Editing a nanobody against a Prunus S-protein homolog

The target is an S-protein homolog from Prunus, the genus of cherries and plums. The sequence used here may be just one domain of it.

Target sequence: MRGSTVLLLLVLGFIGQKSSCIDIFPGKKHFVRIVNQLEKEQLDYHCRSADDDLGLRSLLPNGEWEFGFRNDFLKTHWDCDFWYANYSAHFRAFDLDDDFLEKCGGAHCIWAAREDGISLFSITENEWYIELGWTENKPHF

The binder is a nanobody, a single antibody domain with three variable loops, CDR1 to CDR3, on a framework.

Starting sequence: EVQLVESGGGLVQTGDSLRLSCAASGSTFANMRNAWFRQAPGKQRELVARVGSSGRTYYADFAKVRFTISRDTAKQTVYLQMSSLRPEDTAVYYCAVYIGRDAYWGQGTQVTVSS

This is the structural model for those sequences.
Amino acid sequence: MRGSTVLLLLVLGFIGQKSSCIDIFPGKKHFVRIVNQLEKEQLDYHCRSADDDLGLRSLLPNGEWEFGFRNDFLKTHWDCDFWYANYSAHFRAFDLDDDFLEKCGGAHCIWAAREDGISLFSITENEWYIELGWTENKPHF
Amino acid sequence: EVQLVESGGGLVQTGDSLRLSCAASGSTFANMRNAWFRQAPGKQRELVARVGSSGRTYYADFAKVRFTISRDTAKQTVYLQMSSLRPEDTAVYYCAVYIGRDAYWGQGTQVTVSS
């Protein structure tokens, strides 16, 4: 498995600079975590950004996988596709947007696949919230 | 047990406003986490807006400017005020309450926006 190679910008601070400290600090590291909470089914998933494609991946029930990245000079988005059985879903798993970041409630955006939908964990509230449902992809017979 | 009944849907024209209501029975909204979802035919059910246990709200991107979730605790009712409606807002709108890790749904109310 390839380790995360999301481009990390190391911003060396300039000693003595009088600008705001926020202006010289590197971007915060963020994470997306995928958790398979399906009772018996494998979850297949595929997450992509503008710059990175993490490839098709699978998790057995209770499995989880996490990747990290920094939000730097571009507005970073991660979009994910999930599948199990004949169900699928497409959703924004991460967005560099204050309201989205507040929804995650911390550095980790933690997504769970369950039979009733896809849930996001709010770290600050310590609560799960279903964010979207599945699309059923019925056979054409 | 919680039962939810949505109302206020209907057929409207592009640019119109609607106010959806969701009345609870069988329990109280006093500590509630509430949401509105929508689902168009052949599409996944998606969050429109929610209010968490702290009273903090979240809106989907398509809703941030045009929609407002609110509650009337005395009436045990949650509202979705929708303005500047567009044909792509056509969907069944569902009220939900979060209890533990689960969501509980009403039957839904149809909103249809004609061009």
């Amino acid at each position: 498995m390839r380790g995360s190679t999301v481009l990390l910008l190391l911003v060396l601070g300039f000693i003595g600079q009088k600008s705001s400290c926020i202006d010289i600090f590197p971007g915060k590291k963020h994470f997306v975590r995928i958790v398979n909470q399906l009772e018996k089914e494998q979850l297949d998933y595929h997450c992509r950004s503008a710059d990175d494609d993490l490839g098709l991946r699978s998790l057995l029930p209770n499995g989880e996988w996490e990747f990290g990245f920094r939000n730097d000079f571009l507005k970073t988005h991660w979009d994910c596709d999930f599948w199990y059985a004949n169900y699928s879903a497409h959703f924004r798993a991460f967005d560099l947007d204050d309201d989205f970041l507040e929804k995650c409630g911390g550095a980790h955006c933690i997504w769970a696949a369950r039979e009733d939908g896809i849930s996001l964990f709010s770290i600050t509230e310590n609560e799960w919230y279903i964010e979207l449902g599945w699309t059923e992809n019925k056979p054409h017979f | 047990e919680v039962q939810l009944v949505e109302s206020g849907g209907g057929l409207v024209q592009t640019g119109d406003s609607l106010r959806l209501s969701c009345a609870a029975s069988g329990s109280t909204f006093a500590n509630m986490r509430n949401a509105w979802f929508r689902q168009a035919p052949g599409k996944q059910r998606e969050l429109v807006a929610r209010v968490g246990s702290s009273g903090r709200t979240y809106y989907a991107d398509f809703a941030k400017v045009r929609f407002t979730i609110s509650r009337d605790t005395a009436k045990q009712t949650v509202y979705l005020q929708m303005s500047s409606l567009r044909p792509e807002d056509t969907a069944v709108y569902y009220c939900a309450v979060y209890i533990g890790r689960d969501a509980y749904w009403g039957q839904g109310t149809q909103v249809t926006v004609s061009s």

Numbering runs sequentially along each chain and follows no antibody scheme. The site centres on a target strand, E127 to L132, where glutamates flank the bulky W128, Y129 and I130. Around it, the target offers E125 in a loop, a helix bearing D99, E102 and K103, and a patch that includes R114, D116 and S119.

Every structure and every effect on binding described here is computed, not measured. Each candidate applies a few edits to the running best, which at first is the starting nanobody.

1. What happens with R50Q in CDR2 and Y98E in CDR3? Prediction: The candidate ranks far lower than the start. Binder R50 had formed a salt bridge with target E131, while binder Y98 lay against target Y129 and I130. No reliable arrangement emerges for the new complex. Removing a positive charge and adding a negative one beside an acidic strand is a plausible cause.

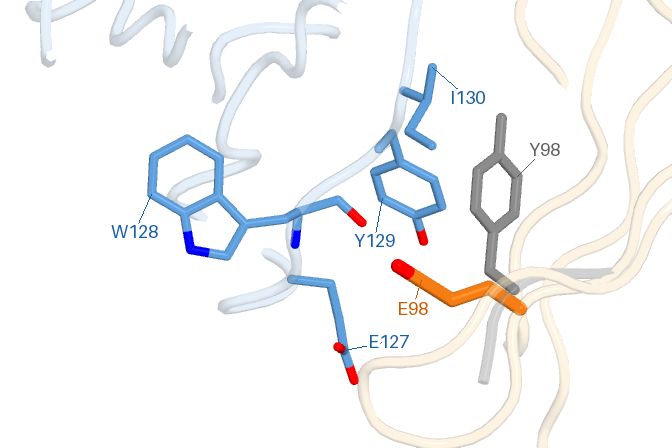
Y98E overlaid on the earlier design's pose near target E127 to I130, with the old side chain gray, the new one orange and target residues blue. These views use one predicted model apiece and draw its polar contacts as dashes; a bond that most other predictions lack is treated as absent in the text.

2. How do G52D and R56K in CDR2 fare with Y98F? Prediction: They make a poorer predicted binder. Binder K56 keeps the salt bridge to target E102, but the new aspartate sits against the like charge of target E125. Phenylalanine preserves the ring packing yet lacks tyrosine's hydroxyl, and the hydrogen bond to the target's I130 backbone disappears. Either drawback could matter.

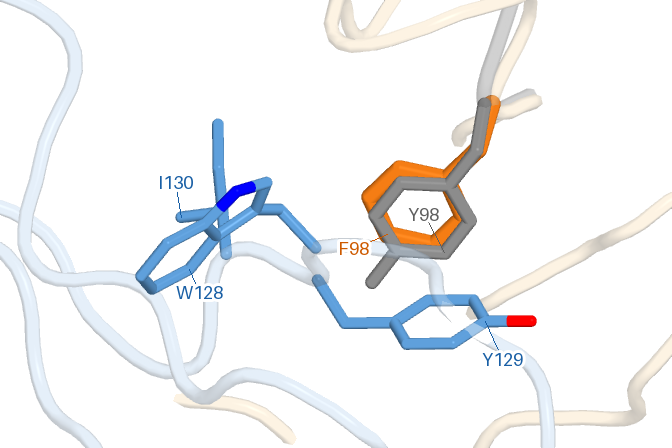
Y98F beside target W128, Y129 and I130.

3. What if Y98F comes with R33H in CDR1? Prediction: This pair is far inferior by the score. Binder R33 had rested on target E127 and Y129, pairing its charge with the glutamate. The candidate cannot be placed with confidence, but histidine, shorter and mostly neutral, probably cannot do the same job.

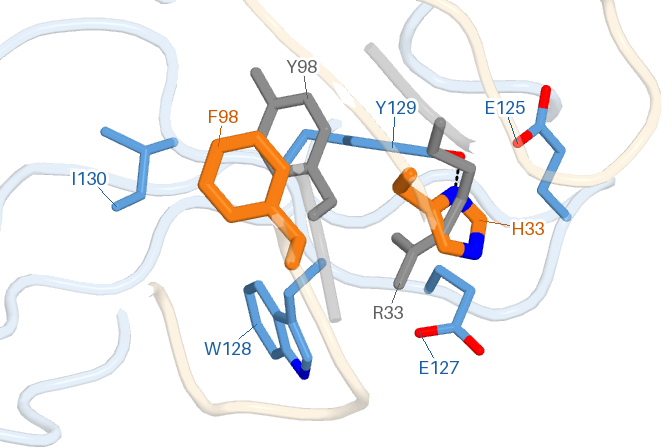
R33H and Y98F with target E125 and E127 to I130.

4. Where do S53R and Y58F in CDR2, plus A103V in CDR3, leave the design? Prediction: It ranks lower, so the start remains the running best. Binder R53 gains a salt bridge to target E127, and the valine meets target I130. However, binder position 58 loses its hydrogen bond to target K103, and binder D102 its salt bridge to target R114. The losses apparently outweigh the gains.

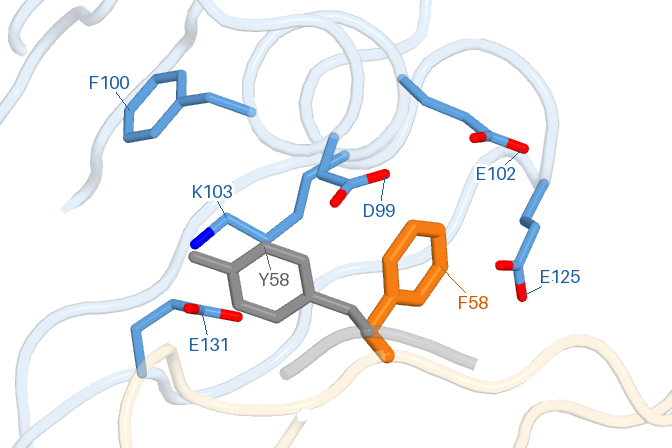
Y58F near target D99, E102 and K103.

5. What comes of T28N and N31D in CDR1? Prediction: The candidate ranks higher and becomes the running best. Neither position makes lasting contact with the target, before or after. A hydrogen bond appears elsewhere, between binder S53 and target E125, so the effect may be indirect. The edited residues' own contacts do not explain it.

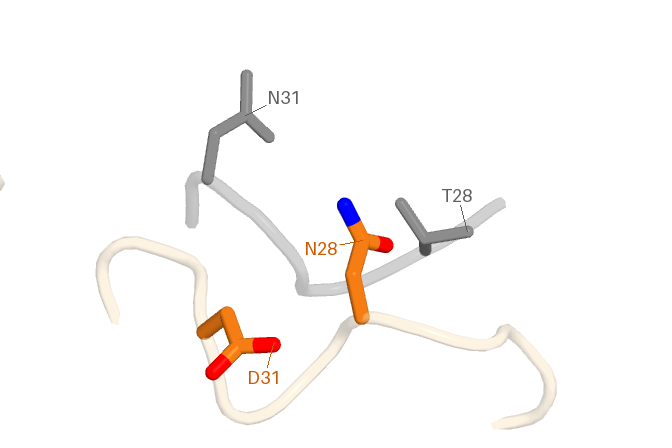
T28N and N31D, with no target residue near enough to draw.

6. How does the design respond to G52K and Y58R, with R101Q in CDR3? Prediction: It is a far poorer predicted binder. The lysine pairs with target E125, but binder R58 brings positive charge close to target K103, and position 101 gives up its contacts with target Q37 and W128. The binder's framework residue L47 also loses its backbone hydrogen bond with target E131, suggesting a wider disturbance.

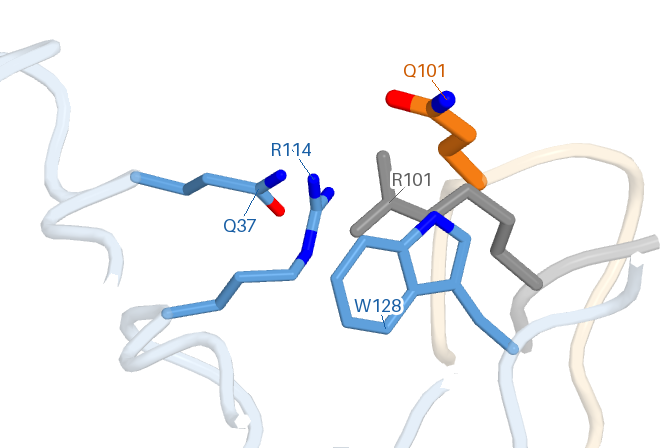
R101Q among target Q37, R114 and W128.

7. What is the effect of R50L with Y98Q? Prediction: The result ranks far below the running best, and how it would sit on the target is unclear. Leucine cannot replace the salt bridge from binder R50 to target E131, and glutamine has no ring to lay against target Y129 and I130. As in candidate 1, these positions change together, so their effects cannot be separated.

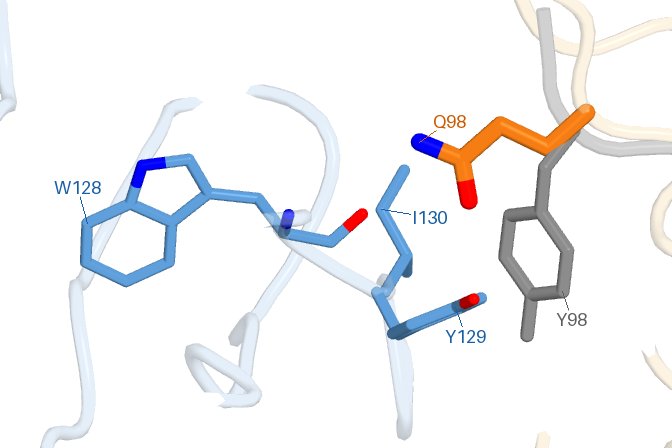
Y98Q overlaid on the earlier design's pose, beside target W128, Y129 and I130.

8. And R50I with S53W, both in CDR2? Prediction: By the score, this is far inferior. Binder R50 had paired with target E131, and binder S53 had hydrogen bonded to target E125 and Y129. There is no trustworthy model of the new contacts, though two hydrophobic side chains seem a poor match for these glutamates.

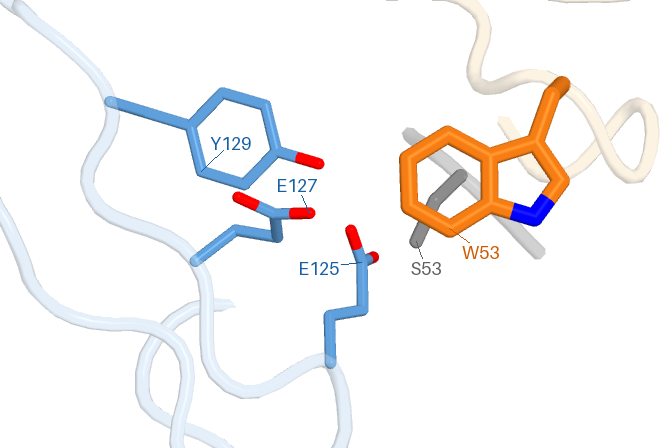
S53W overlaid on the earlier design's pose, near target E125, E127 and Y129.

9. What do the neighbouring CDR2 edits G52S, S53R and S54D do? Prediction: They give a better predicted binder, and all three are carried forward. Binder S52 hydrogen bonds to target E125, which glycine only grazed, and binder R53 pairs with target E127. The aspartate has no steady partner. Binder R50 gains a salt bridge to target E125, while binder R56 loses its own to target E102. A closer match to the acidic patch probably helps, though no single edit can claim the credit.

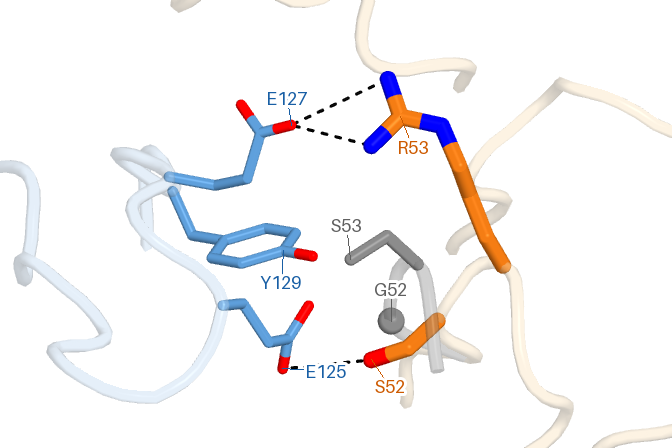
S53R and G52S facing target E125, E127 and Y129.

10. What follows from R53S together with Y98F? Prediction: The candidate ranks lower. Returning to serine removes the salt bridge to target E127. Phenylalanine again keeps the packing but loses the hydrogen bond to the target's I130 backbone. Binder R50 also parts from target E131, so several polar losses may contribute.

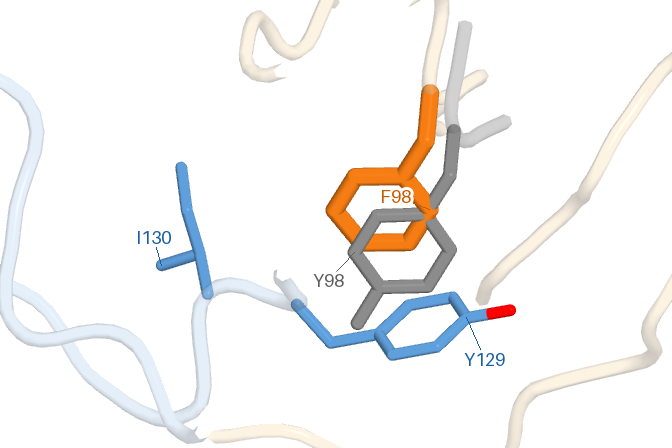
Y98F against target Y129 and I130.

11. How does a candidate with R33P, Y58F and the CDR3 edit G100S compare? Prediction: It ranks far lower. Proline still touches target Y129 but forms no salt bridge with target E127. Binder F58 lies on target E102 and K103 as the tyrosine did, and binder position 100 stays at the fringe. That makes R33P the likeliest cause, perhaps also because proline constrains the loop.

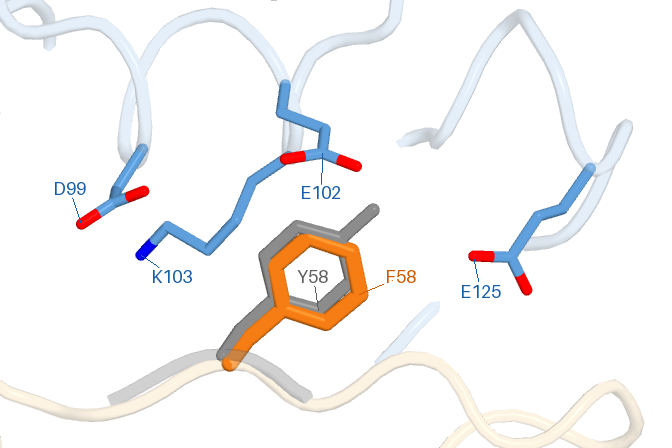
Y58F alongside target D99, E102, K103 and E125.

12. What about R33Y with G100S? Prediction: This is a much poorer predicted binder, with no dependable placement on the target. Binder G100 had only brushed target E127 and W128, whereas binder R33 had a salt bridge to target E127. Tyrosine offers bulk without that charge, although losing glycine's flexibility could matter too.

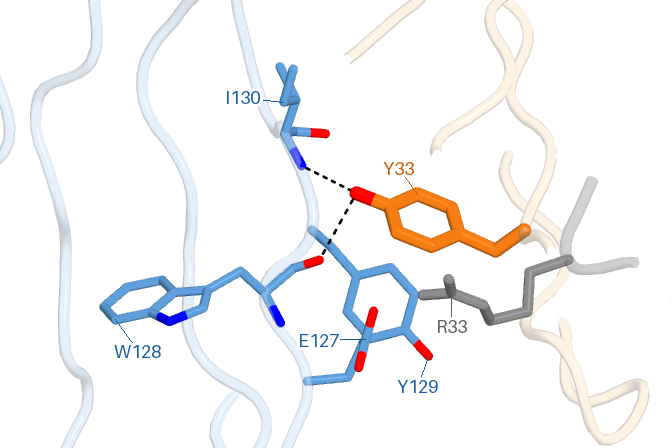
R33Y next to target E127, W128, Y129 and I130.

13. What changes with R101I and D102S in CDR3? Prediction: The candidate is superior by the score and takes over as the running best. Binder R101 had been close to target R114, and binder D102 to target D116, both like-charge pairings. Now isoleucine nestles against target R114, S119 and W128, and serine hydrogen bonds to target D116. Relief from repulsion plausibly outweighs the lost hydrogen bond to target Q37 and salt bridge to target R114.

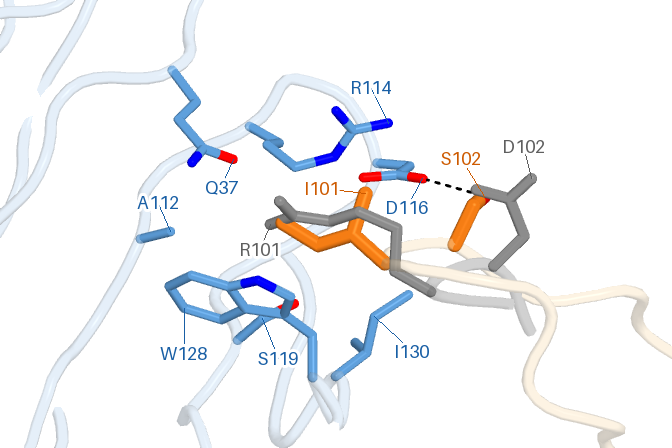
R101I and D102S amid target Q37, R114, D116, S119 and W128.

14. How do R56H and G100Y perform? Prediction: Together they rank lower. Binder R56 had a salt bridge to E102 on the target helix, which histidine scarcely reaches. The tyrosine, despite its size, only skims target W128. Binder R50 and S52 also lose their links to target E125, so the edits appear to cost polar contacts without adding packing.

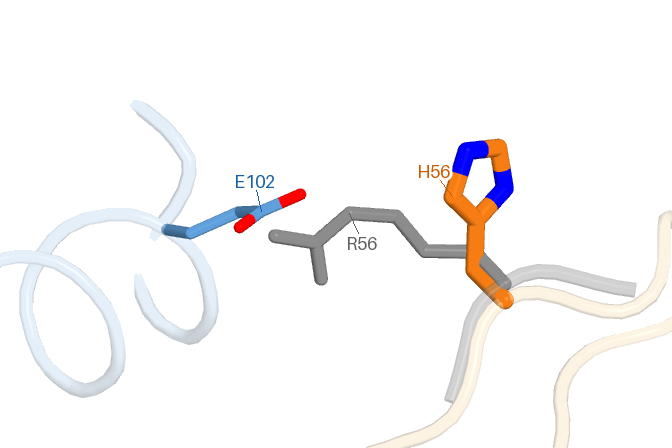
R56H and target E102.

15. What results from Y58D and G100E? Prediction: The design is far inferior by the score, and its position on the target is uncertain. Binder Y58 had leaned on target K103. Aspartate might in principle pair with that lysine, but it gives up the ring, and both edits bring negative charge to an already acidic site, a likely penalty.

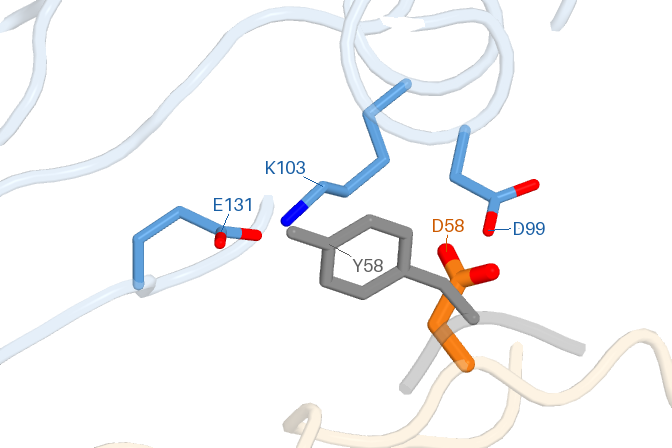
Y58D near target D99, K103 and E131.

16. Where does R50H with S52W land? Prediction: It ranks far lower. Binder R50 and S52 had both engaged target E125 and Y129, and no convincing complex emerges without them. Histidine probably cannot sustain arginine's salt bridge, and tryptophan may crowd a spot that serine fits.

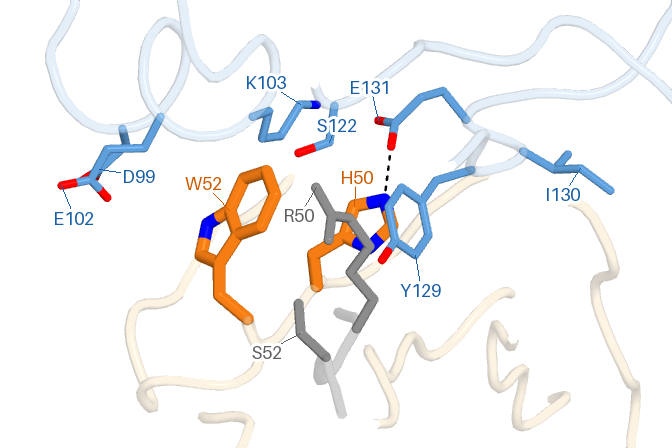
R50H and S52W with target residues including K103, Y129 and E131.

17. What do S52V, Y58E and I101T bring? Prediction: They yield a poorer predicted binder. Valine touches target E125 and Y129 but cannot make serine's hydrogen bonds to them. Binder E58 still lies against target K103, without a salt bridge. Threonine trades packing on target R114 and S119 for hydrogen bonding to that arginine. New hydrogen bonds from binder R53 apparently do not make up the difference.

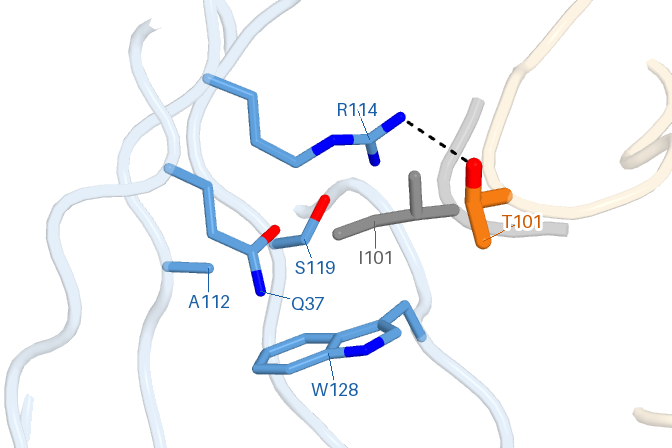
I101T surrounded by target Q37, A112, R114, S119 and W128.

18. How does the combination of Y58R, Y98L and S102E turn out? Prediction: It ranks far below the running best. Binder R58 gains salt bridges to target D99 and E102, but leucine drops the hydrogen bond to the target's I130 backbone, and the new glutamate drops the one to target D116. Binder F37 and L47 also lose contact with target E131. Candidate 6 shares both Y58R and the L47 loss, hinting that this arginine shifts the framework.

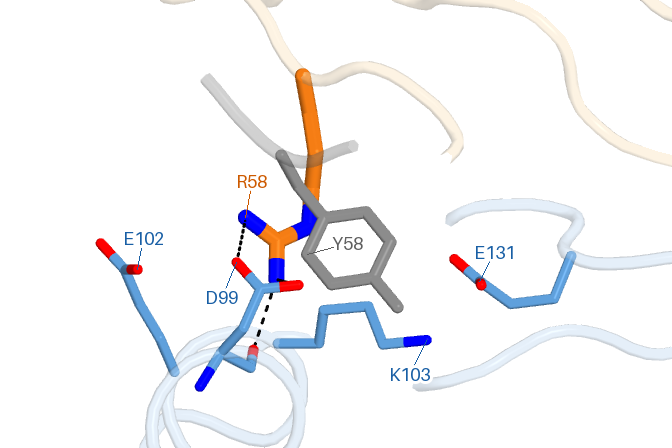
Y58R beside target D99, E102, K103 and E131.

The overall best is candidate 13, which ranks far higher than the start and has a confidently predicted interface. It carries T28N, N31D, G52S, S53R, S54D, R101I and D102S.

Final sequence: EVQLVESGGGLVQTGDSLRLSCAASGSNFADMRNAWFRQAPGKQRELVARVSRDGRTYYADFAKVRFTISRDTAKQTVYLQMSSLRPEDTAVYYCAVYIGISAYWGQGTQVTVSS

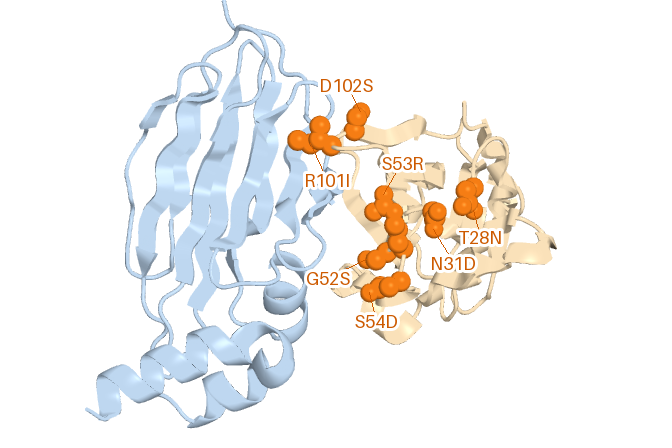
The whole final complex, target in pale blue and binder in pale orange, with side chains that differ from the start as orange spheres.

What does this target want from a binder? Because the edits always come in groups, each position's preference is an inference. The predictions favor positive charge facing the target's glutamates: binder R33 and R53 at target E127, binder R50 at target E125, and binder R56 at target E102. A small hydrogen-bonding serine at binder position 52 completes that patch.

They also favor tyrosine at binder position 98, where it both packs on the central strand and bonds to its backbone, and at position 58, against target K103. Near target R114 and D116, they prefer uncharged side chains, hydrophobic at binder position 101 and small and polar at 102. The unedited framework shares in the modelled interface, with binder R45 and L47 bonding backbone to backbone with target G133 and E131, and binder K64 pairing with target D97 and D99.

The predictions argue against replacing binder R33, R50, Y58 or Y98, putting like charges side by side, or gaining a salt bridge at the expense of contacts along the central strand.